# Side-chain substitutions in a minibinder against a DUF1877 family protein

The site on this DUF1877 family protein from Cyanophyceae posed a problem of mixed chemistry. Its many acidic side chains lay among aromatic rings, aliphatic groups and exposed loop backbone, so a binder had to cover nonpolar surface while compensating nearby polar groups for the water they lost.

Target sequence: MGIELSYRRLTPEEFERLHNDEAYASIYFGDDLETDEEIHAYFEALRVSDRYLDLDKYWRSLYFLFTGEFPYDDKTNSETWLKNMFMGGKATQWEATYGMVRYFTVSEVNDIAEVLNHVSVEDLQNRLNQLFESSKSRAYMEPHHLDLYAQLVNFFSKAAQQSEIILLSFD

Starting 77-residue minibinder: MIFSLWSAKKIDKFRFRRQLRRLRRERASLEALVRFFRRYLRGMRELFGDDDDDDDAYRFFEEILRRFGFDDFRFRR

Backbone model:
Amino acid sequence: MGIELSYRRLTPEEFERLHNDEAYASIYFGDDLETDEEIHAYFEALRVSDRYLDLDKYWRSLYFLFTGEFPYDDKTNSETWLKNMFMGGKATQWEATYGMVRYFTVSEVNDIAEVLNHVSVEDLQNRLNQLFESSKSRAYMEPHHLDLYAQLVNFFSKAAQQSEIILLSFD
Amino acid sequence: MIFSLWSAKKIDKFRFRRQLRRLRRERASLEALVRFFRRYLRGMRELFGDDDDDDDAYRFFEEILRRFGFDDFRFRR
Repeated sequence: MGIELSYRRLTPEEFERLHNDEAYASIYFGDDLETDEEIHAYFEALRVSDRYLDLDKYWRSLYFLFTGEFPYDDKTNSETWLKNMFMGGKATQWEATYGMVRYFTVSEVNDIAEVLNHVSVEDLQNRLNQLFESSKSRAYMEPHHLDLYAQLVNFFSKAAQQSEIILLSFD
Repeated sequence: MIFSLWSAKKIDKFRFRRQLRRLRRERASLEALVRFFRRYLRGMRELFGDDDDDDDAYRFFEEILRRFGFDDFRFRR
């Protein structure tokens, strides 16, 4: 079973409403859903929207592609935006499975989007080769990793362009 | 209705999270939680072939158990 990471982008006004309107927050996070059909429809609506990005369990290989390290295998103590976009953010009161939902402010989203656009092509190519050769990293390999890499860069870029908040959830 | 593999997994993970919240509110025993985790892991393997990262799964379950106050428990593989 893999731990999955997903992101949601929303306006600051929507974020404020989540804090101030318990019924709205319940609907937003699907807490009112009961049947498989309702849960399916909820996630299908998320999946087809451009306000939700599901990295599945592959966030761990993406973390390596961006940083050169694996999560929880920290060989340096440096906090960078490339690490913090996966493992950082401020905690909220809303519960995910493996901790609280976390968020990045508009300013933090802008900072992350900027650094994502400056990842070295040479570093990326070297890290891709390491992933393909490593038996440890084979558990994190999937044919569409590069599609997710591009989707993640695009997701943060769109959020930055729209002055949005990003939520992250581990489930 | 027949759900895609992606959607079926999302449904199962959603229900796992909700049941975990319920077990926390009910102050479930260690034995009940361990049984719940093992059933969930077995179900995920049988339905979705999701047997990668069994060590990772047990590590995260042990973290959840620590939040429930069961700091000493370790899963046997």

Each mutant was built from the best design so far, the incumbent, and compared with it. All structures and outcomes were model-based predictions, untested by experiment.

## 1. F3W+S7N+D56A

The affinity of F3W+S7N+D56A was estimated to be lower than that of the starting design. Binder W3, in the opening loop, and N7, in helix 1, kept the earlier contacts and added hydrogen bonds to target H40 and E44, respectively. In helix 3, A56 gave up a salt bridge to target R60, and packing elsewhere on target M1, L33 and D36 was reduced. These losses may have outweighed the new bonds.

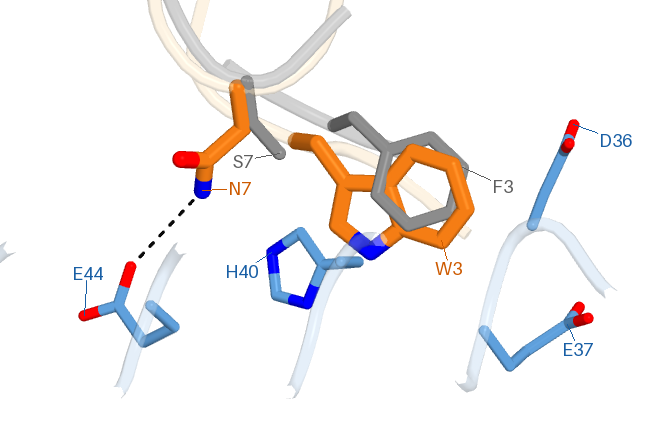
F3W and S7N beside target D36, E37, H40 and E44, with old side chains gray, new ones orange and target residues blue. These views use one predicted model apiece and draw its polar contacts as dashes; the description keeps to bonds found in a majority of the models.

## 2. F14V+F16W+R67L

For F14V+F16W+R67L, the predicted binding verdict was unfavorable. In binder helix 1, the smaller V14 still reached target I39 and F43 but no longer G30 or L33, and W16 lost the contact with target T97. In helix 3, L67 gave up only a marginal contact. Reduced packing along helix 1 was a plausible cause.

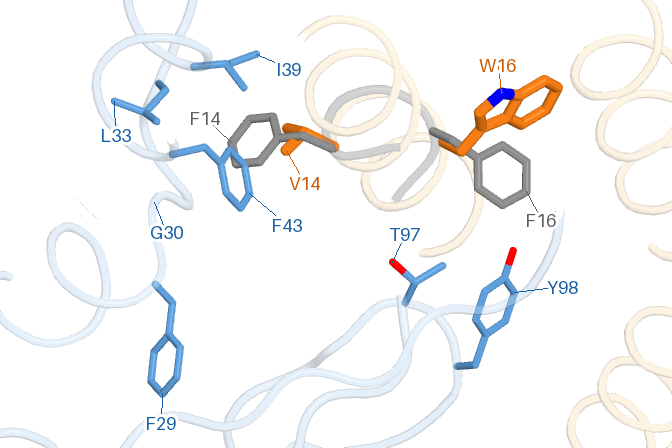
F14V and F16W with target G30, L33, I39, F43 and T97.

## 3. K10R+M44L+F73Y

Against the incumbent, K10R+M44L+F73Y was predicted to lose on binding by a wide margin. Binder R10, in helix 1, kept the salt bridges to target E4 and D54 and added one to target D56. In helix 2, L44 settled against target M1 as binder L41 and A57 lost it, while loop residue Y73 made no lasting contact. Binder F14 also lost target L33, but these modest changes did not explain so large a drop.

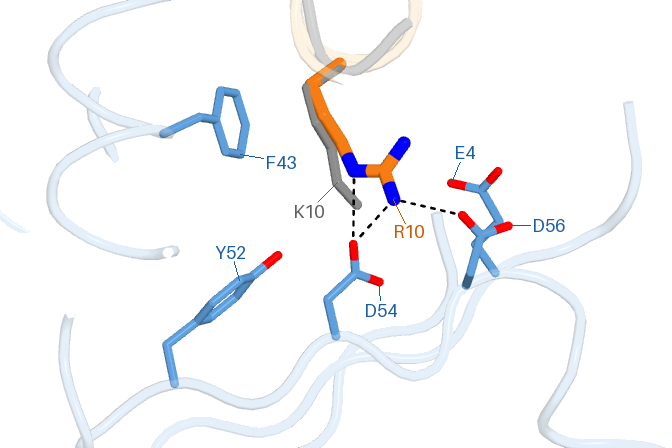
K10R with target E4, F43, D54 and D56.

## 4. K10M+R17H+F60M

Computationally, the binder carrying K10M+R17H+F60M bound less well than the incumbent. In helix 1, M10 forfeited the salt bridges to target E4 and D54, and H17 lost the one to target D171 while gaining a hydrogen bond to target T97. In helix 3, M60 lost the packing on target I3 and Y98. Removing positive charge opposite acidic residues probably contributed.

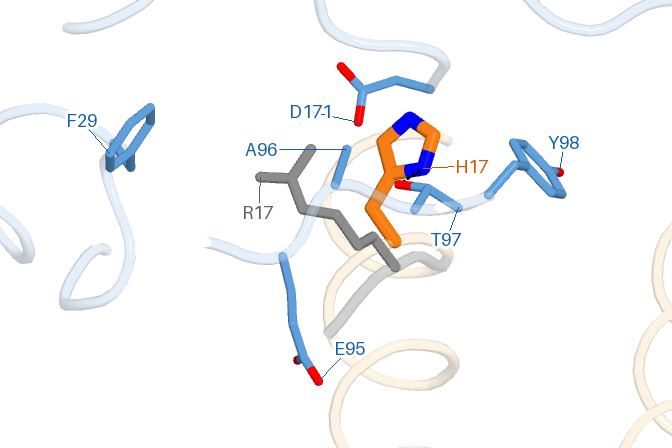
R17H with target A96, T97 and D171.

## 5. S7Y+K10N+F60M

With S7Y+K10N+F60M, the modelled hold on the target loosened greatly. The mutant could not be placed reliably, so its contacts were unknown. In the incumbent, binder S7 hydrogen-bonded to target H40, binder K10 paired with target E4 and D54, and binder F60 lay against target I3 and Y98. Added bulk, lost charge and a lost ring, respectively, could each have mattered.

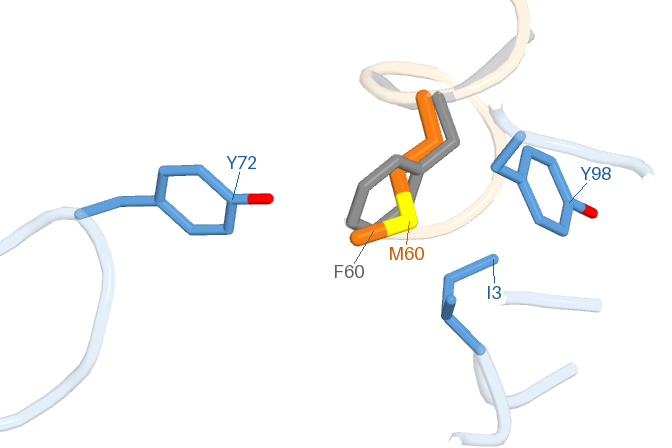
F60M, laid onto the incumbent's pose, with target I3, Y72 and Y98.

## 6. S7K+Y40F+F61W

When S7K+Y40F+F61W was compared with the incumbent, its predicted binding was judged far worse. Again, no trustworthy arrangement of the complex emerged. Binder Y40 in helix 2 and F61 in helix 3 had both rested against target M1. Like mutant 5, this one put a large residue in place of binder S7, suggesting limited room near target H40, although the mutation was never made alone.

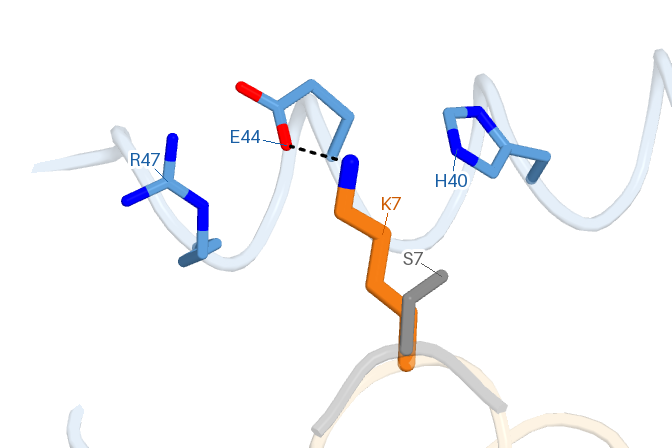
S7K with target H40, E44 and R47.

## 7. F3Y+D56E+F60R

The affinity of F3Y+D56E+F60R was estimated to be higher than that of the starting design, which it replaced as incumbent. In helix 3, the longer E56 kept the salt bridge to target R60 and reached target I3, W59 and Y72. Binder R60 retained packing on target I3 and Y98, added target F170 and hydrogen-bonded to target Y72. Arginine may have suited this patch because it combines an aliphatic stem with a polar tip. Binder Y3 also bonded to the backbone of target E37, so no single mutation could be credited.

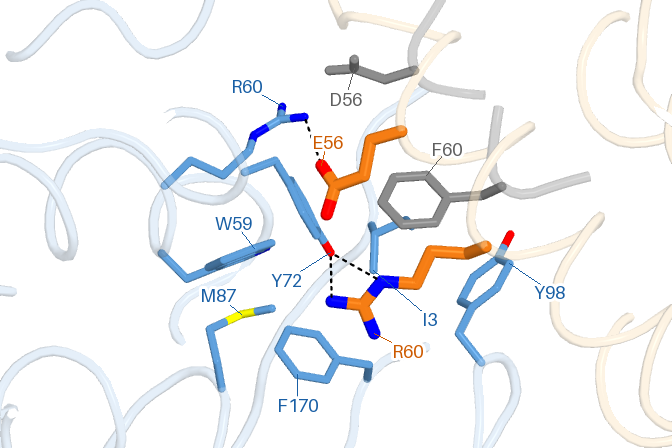
F60R and D56E with target I3, W59, R60, Y72, Y98 and F170.

## 8. L41W+I64M

For L41W+I64M, the computed verdict on binding was unfavorable. In helix 2, W41 made fuller contact with target M1 and G2 than leucine had. In helix 3, however, M64 lost the packing on target Y98, and binder E56 left target I3. The gain at the target's N-terminus apparently did not compensate.

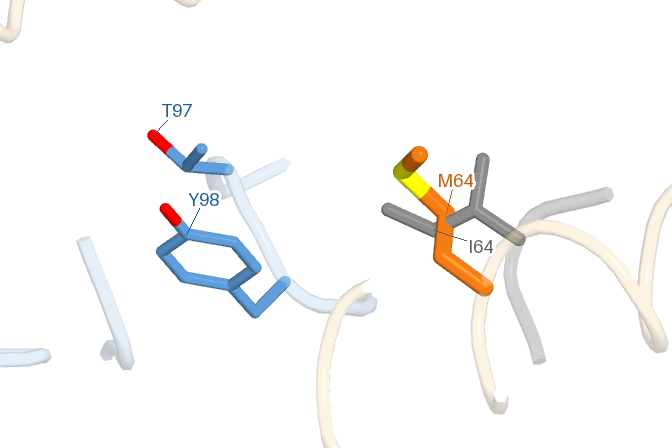
I64M with target T97 and Y98.

## 9. F14Y+D72G

F14Y+D72G was predicted to win on binding and became the incumbent. Binder Y14 preserved the ring's packing on target L33, I39 and F43 and added hydrogen bonds to the backbone of target G30, D32 and L33. Tyrosine seemed well matched to a nonpolar patch rimmed by loop backbone. Binder position 72, in a loop, had no stable contact before or after, making F14Y the likelier contributor.

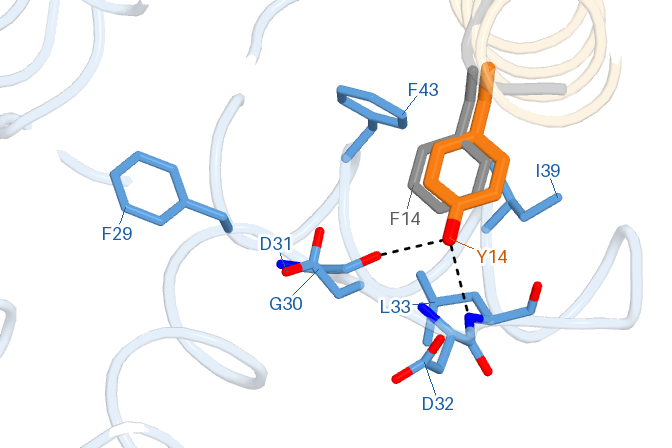
F14Y with target G30, D32, L33, I39 and F43.

## 10. R18K+M44L+F73Y

In the computation, R18K+M44L+F73Y bound less favorably than the incumbent. In helix 1, R18 had hydrogen-bonded to the backbone of target L33, whereas K18 only grazed that loop. Binder L44 touched target M1 as methionine now did, and binder Y73 stayed off the interface. Binder Y40 and D54 lost contacts with target M1, and binder E56 its hydrogen bond to target Y72, leaving several possible causes.

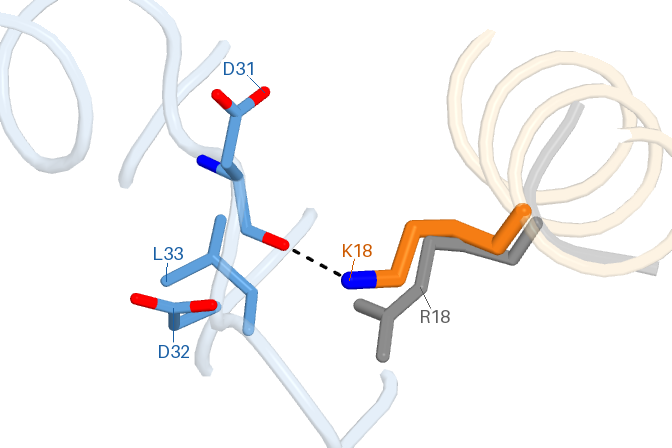
R18K with target D31, D32 and L33.

## 11. R18K+M44L+F68Y

With R18K+M44L+F68Y, the binder's predicted hold loosened. This time K18 kept the bond to the backbone of target L33, and Y68 in helix 3 made no persistent contact. Binder L44 still met target M1, but binder Y40, L41 and D54 lost their interactions with it. Every mutant containing M44L had shed contacts there, suggesting that the branched leucine disturbed its neighbors.

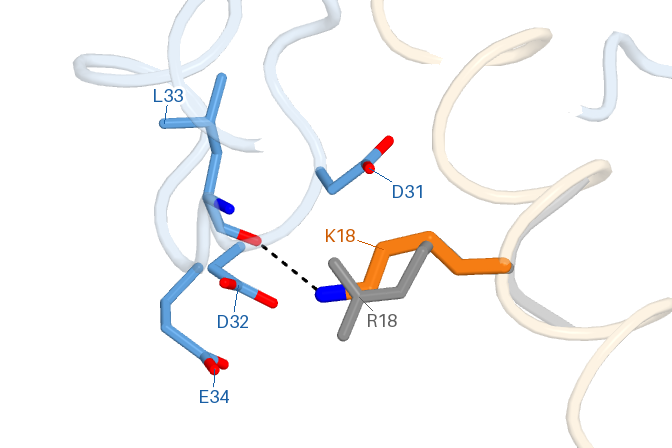
R18K with target D31, D32, L33 and E34.

## 12. R15M+R24Y+E56M

Set against the incumbent, R15M+R24Y+E56M was judged worse in modelled binding. In helix 1, M15 still lay against target I39 but lost the salt bridge to target D36 and the bond to the backbone of target E34. Binder Y24 lost the salt bridge to target E95, and binder M56 touched target Y72 without the former hydrogen bond. Uncharged replacements appeared to be poor substitutes for these polar pairings.

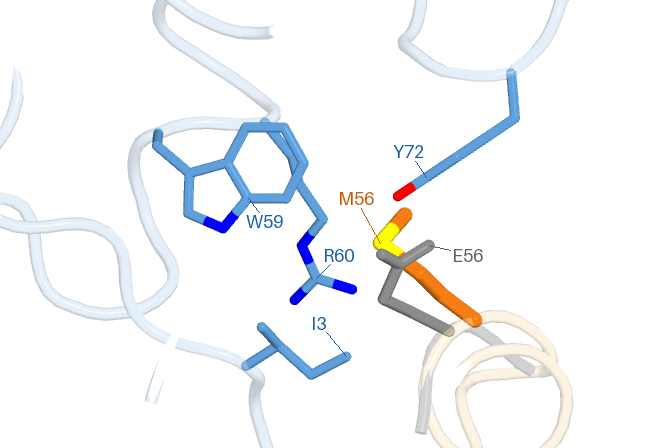
E56M with target I3, W59, R60 and Y72.

## 13. A8R+D12F+F68Y

The estimated affinity of A8R+D12F+F68Y exceeded that of the incumbent, and all three mutations were carried forward. None of these positions, 8 and 12 in helix 1 and 68 in helix 3, steadily touched the target before or after. The only gain was a backbone hydrogen bond between binder D53 and target M1, so contacts explained little. A more positive helix 1 may have complemented the acidic target at a distance.

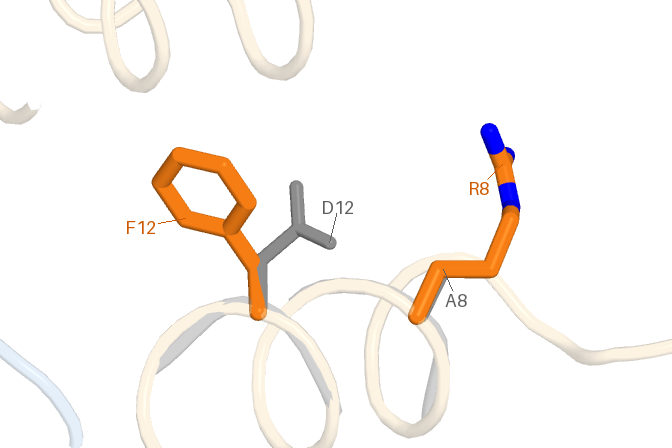
A8R and D12F, with no target residue near enough to be drawn.

## 14. R22E+D51N+D54E

For R22E+D51N+D54E, the predicted binding verdict was neutral, and the incumbent was retained. Binder position 22 in helix 1 remained off the interface. Loop residue N51 came to brush target M1, and binder E54 in helix 3 brushed it as aspartate had. Their peripheral location probably accounted for the tolerance, and the charge reversal argued against net charge as a sufficient guide.

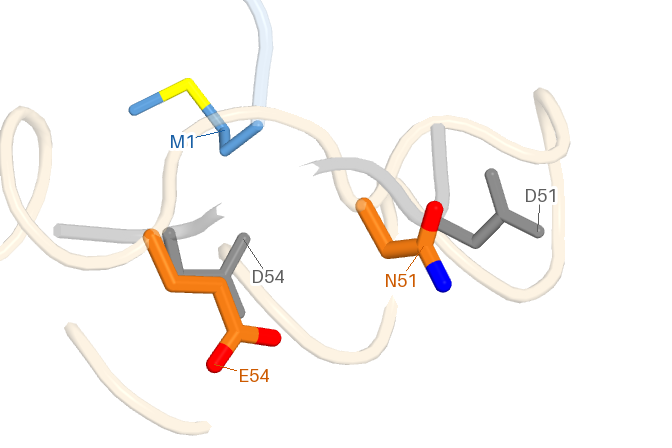
D54E and D51N with target M1.

## 15. R18K+D51N+E63K

R18K+D51N+E63K was predicted roughly to tie on binding and was not adopted. Binder K18 exchanged arginine's interactions with target L33 and E34 for a bond to the backbone of target D31. Binder N51 had no stable contact, K63 in helix 3 only skimmed target D74, and binder R60 lost target F170. Lysine thus seemed tolerable at position 18, adding to the suspicion of M44L in mutants 10 and 11.

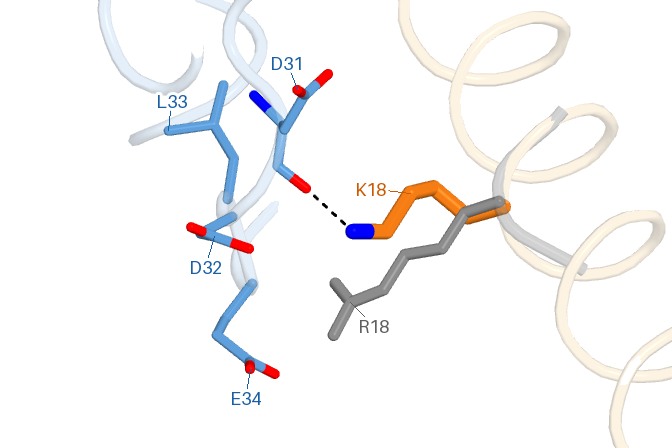
R18K beside target D31, D32, L33 and E34.

## The best design and the target's preferences

Mutant 13 was the best design overall, carrying F3Y+A8R+D12F+F14Y+D56E+F60R+F68Y+D72G. Its predicted binding was far better than that of the start, and its interface was modelled with confidence.

Final sequence: MIYSLWSRKKIFKYRFRRQLRRLRRERASLEALVRFFRRYLRGMRELFGDDDDDDEAYRRFEEILRRYGFDGFRFRR

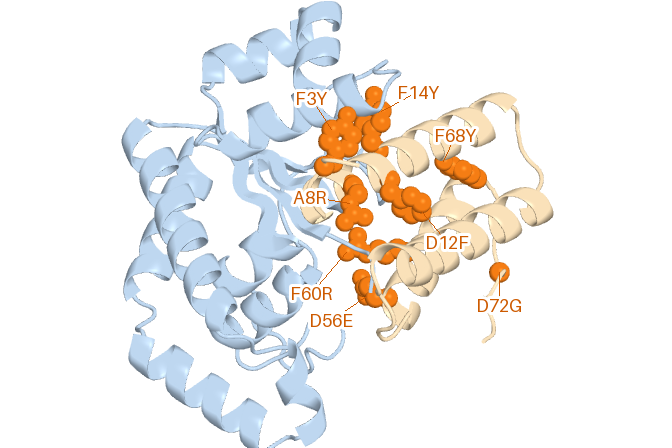
The final complex, with the target pale blue, the binder pale orange and side chains that differ from the start as orange spheres.

The predictions favored a binder whose helix 1 set basic side chains against the target's acids: K9 and K10 at target E4, D54 and D56, R15 at target D36, R17 at target D171, and R21 and R24 at target E95. Among them, nonpolar W6 and I11 covered the target helix bearing I39 and F43, and a small S7 bonded to target H40. Position 14 fared best as tyrosine, which both packed and bonded to loop backbone. On helix 3, the favored combination was the long, polar-tipped E56 and R60 near target I3 and Y72, with I64 on target Y98. The preceding acidic loop held target M1, G2 and K57.

The predictions disfavored mutants that enlarged binder S7, replaced K10 even with arginine, shrank residue 14, removed the charges at 15, 17 or 24, or introduced L44 or methionine at 56, 60 or 64. Because mutations always came in groups, each of these preferences remained an inference.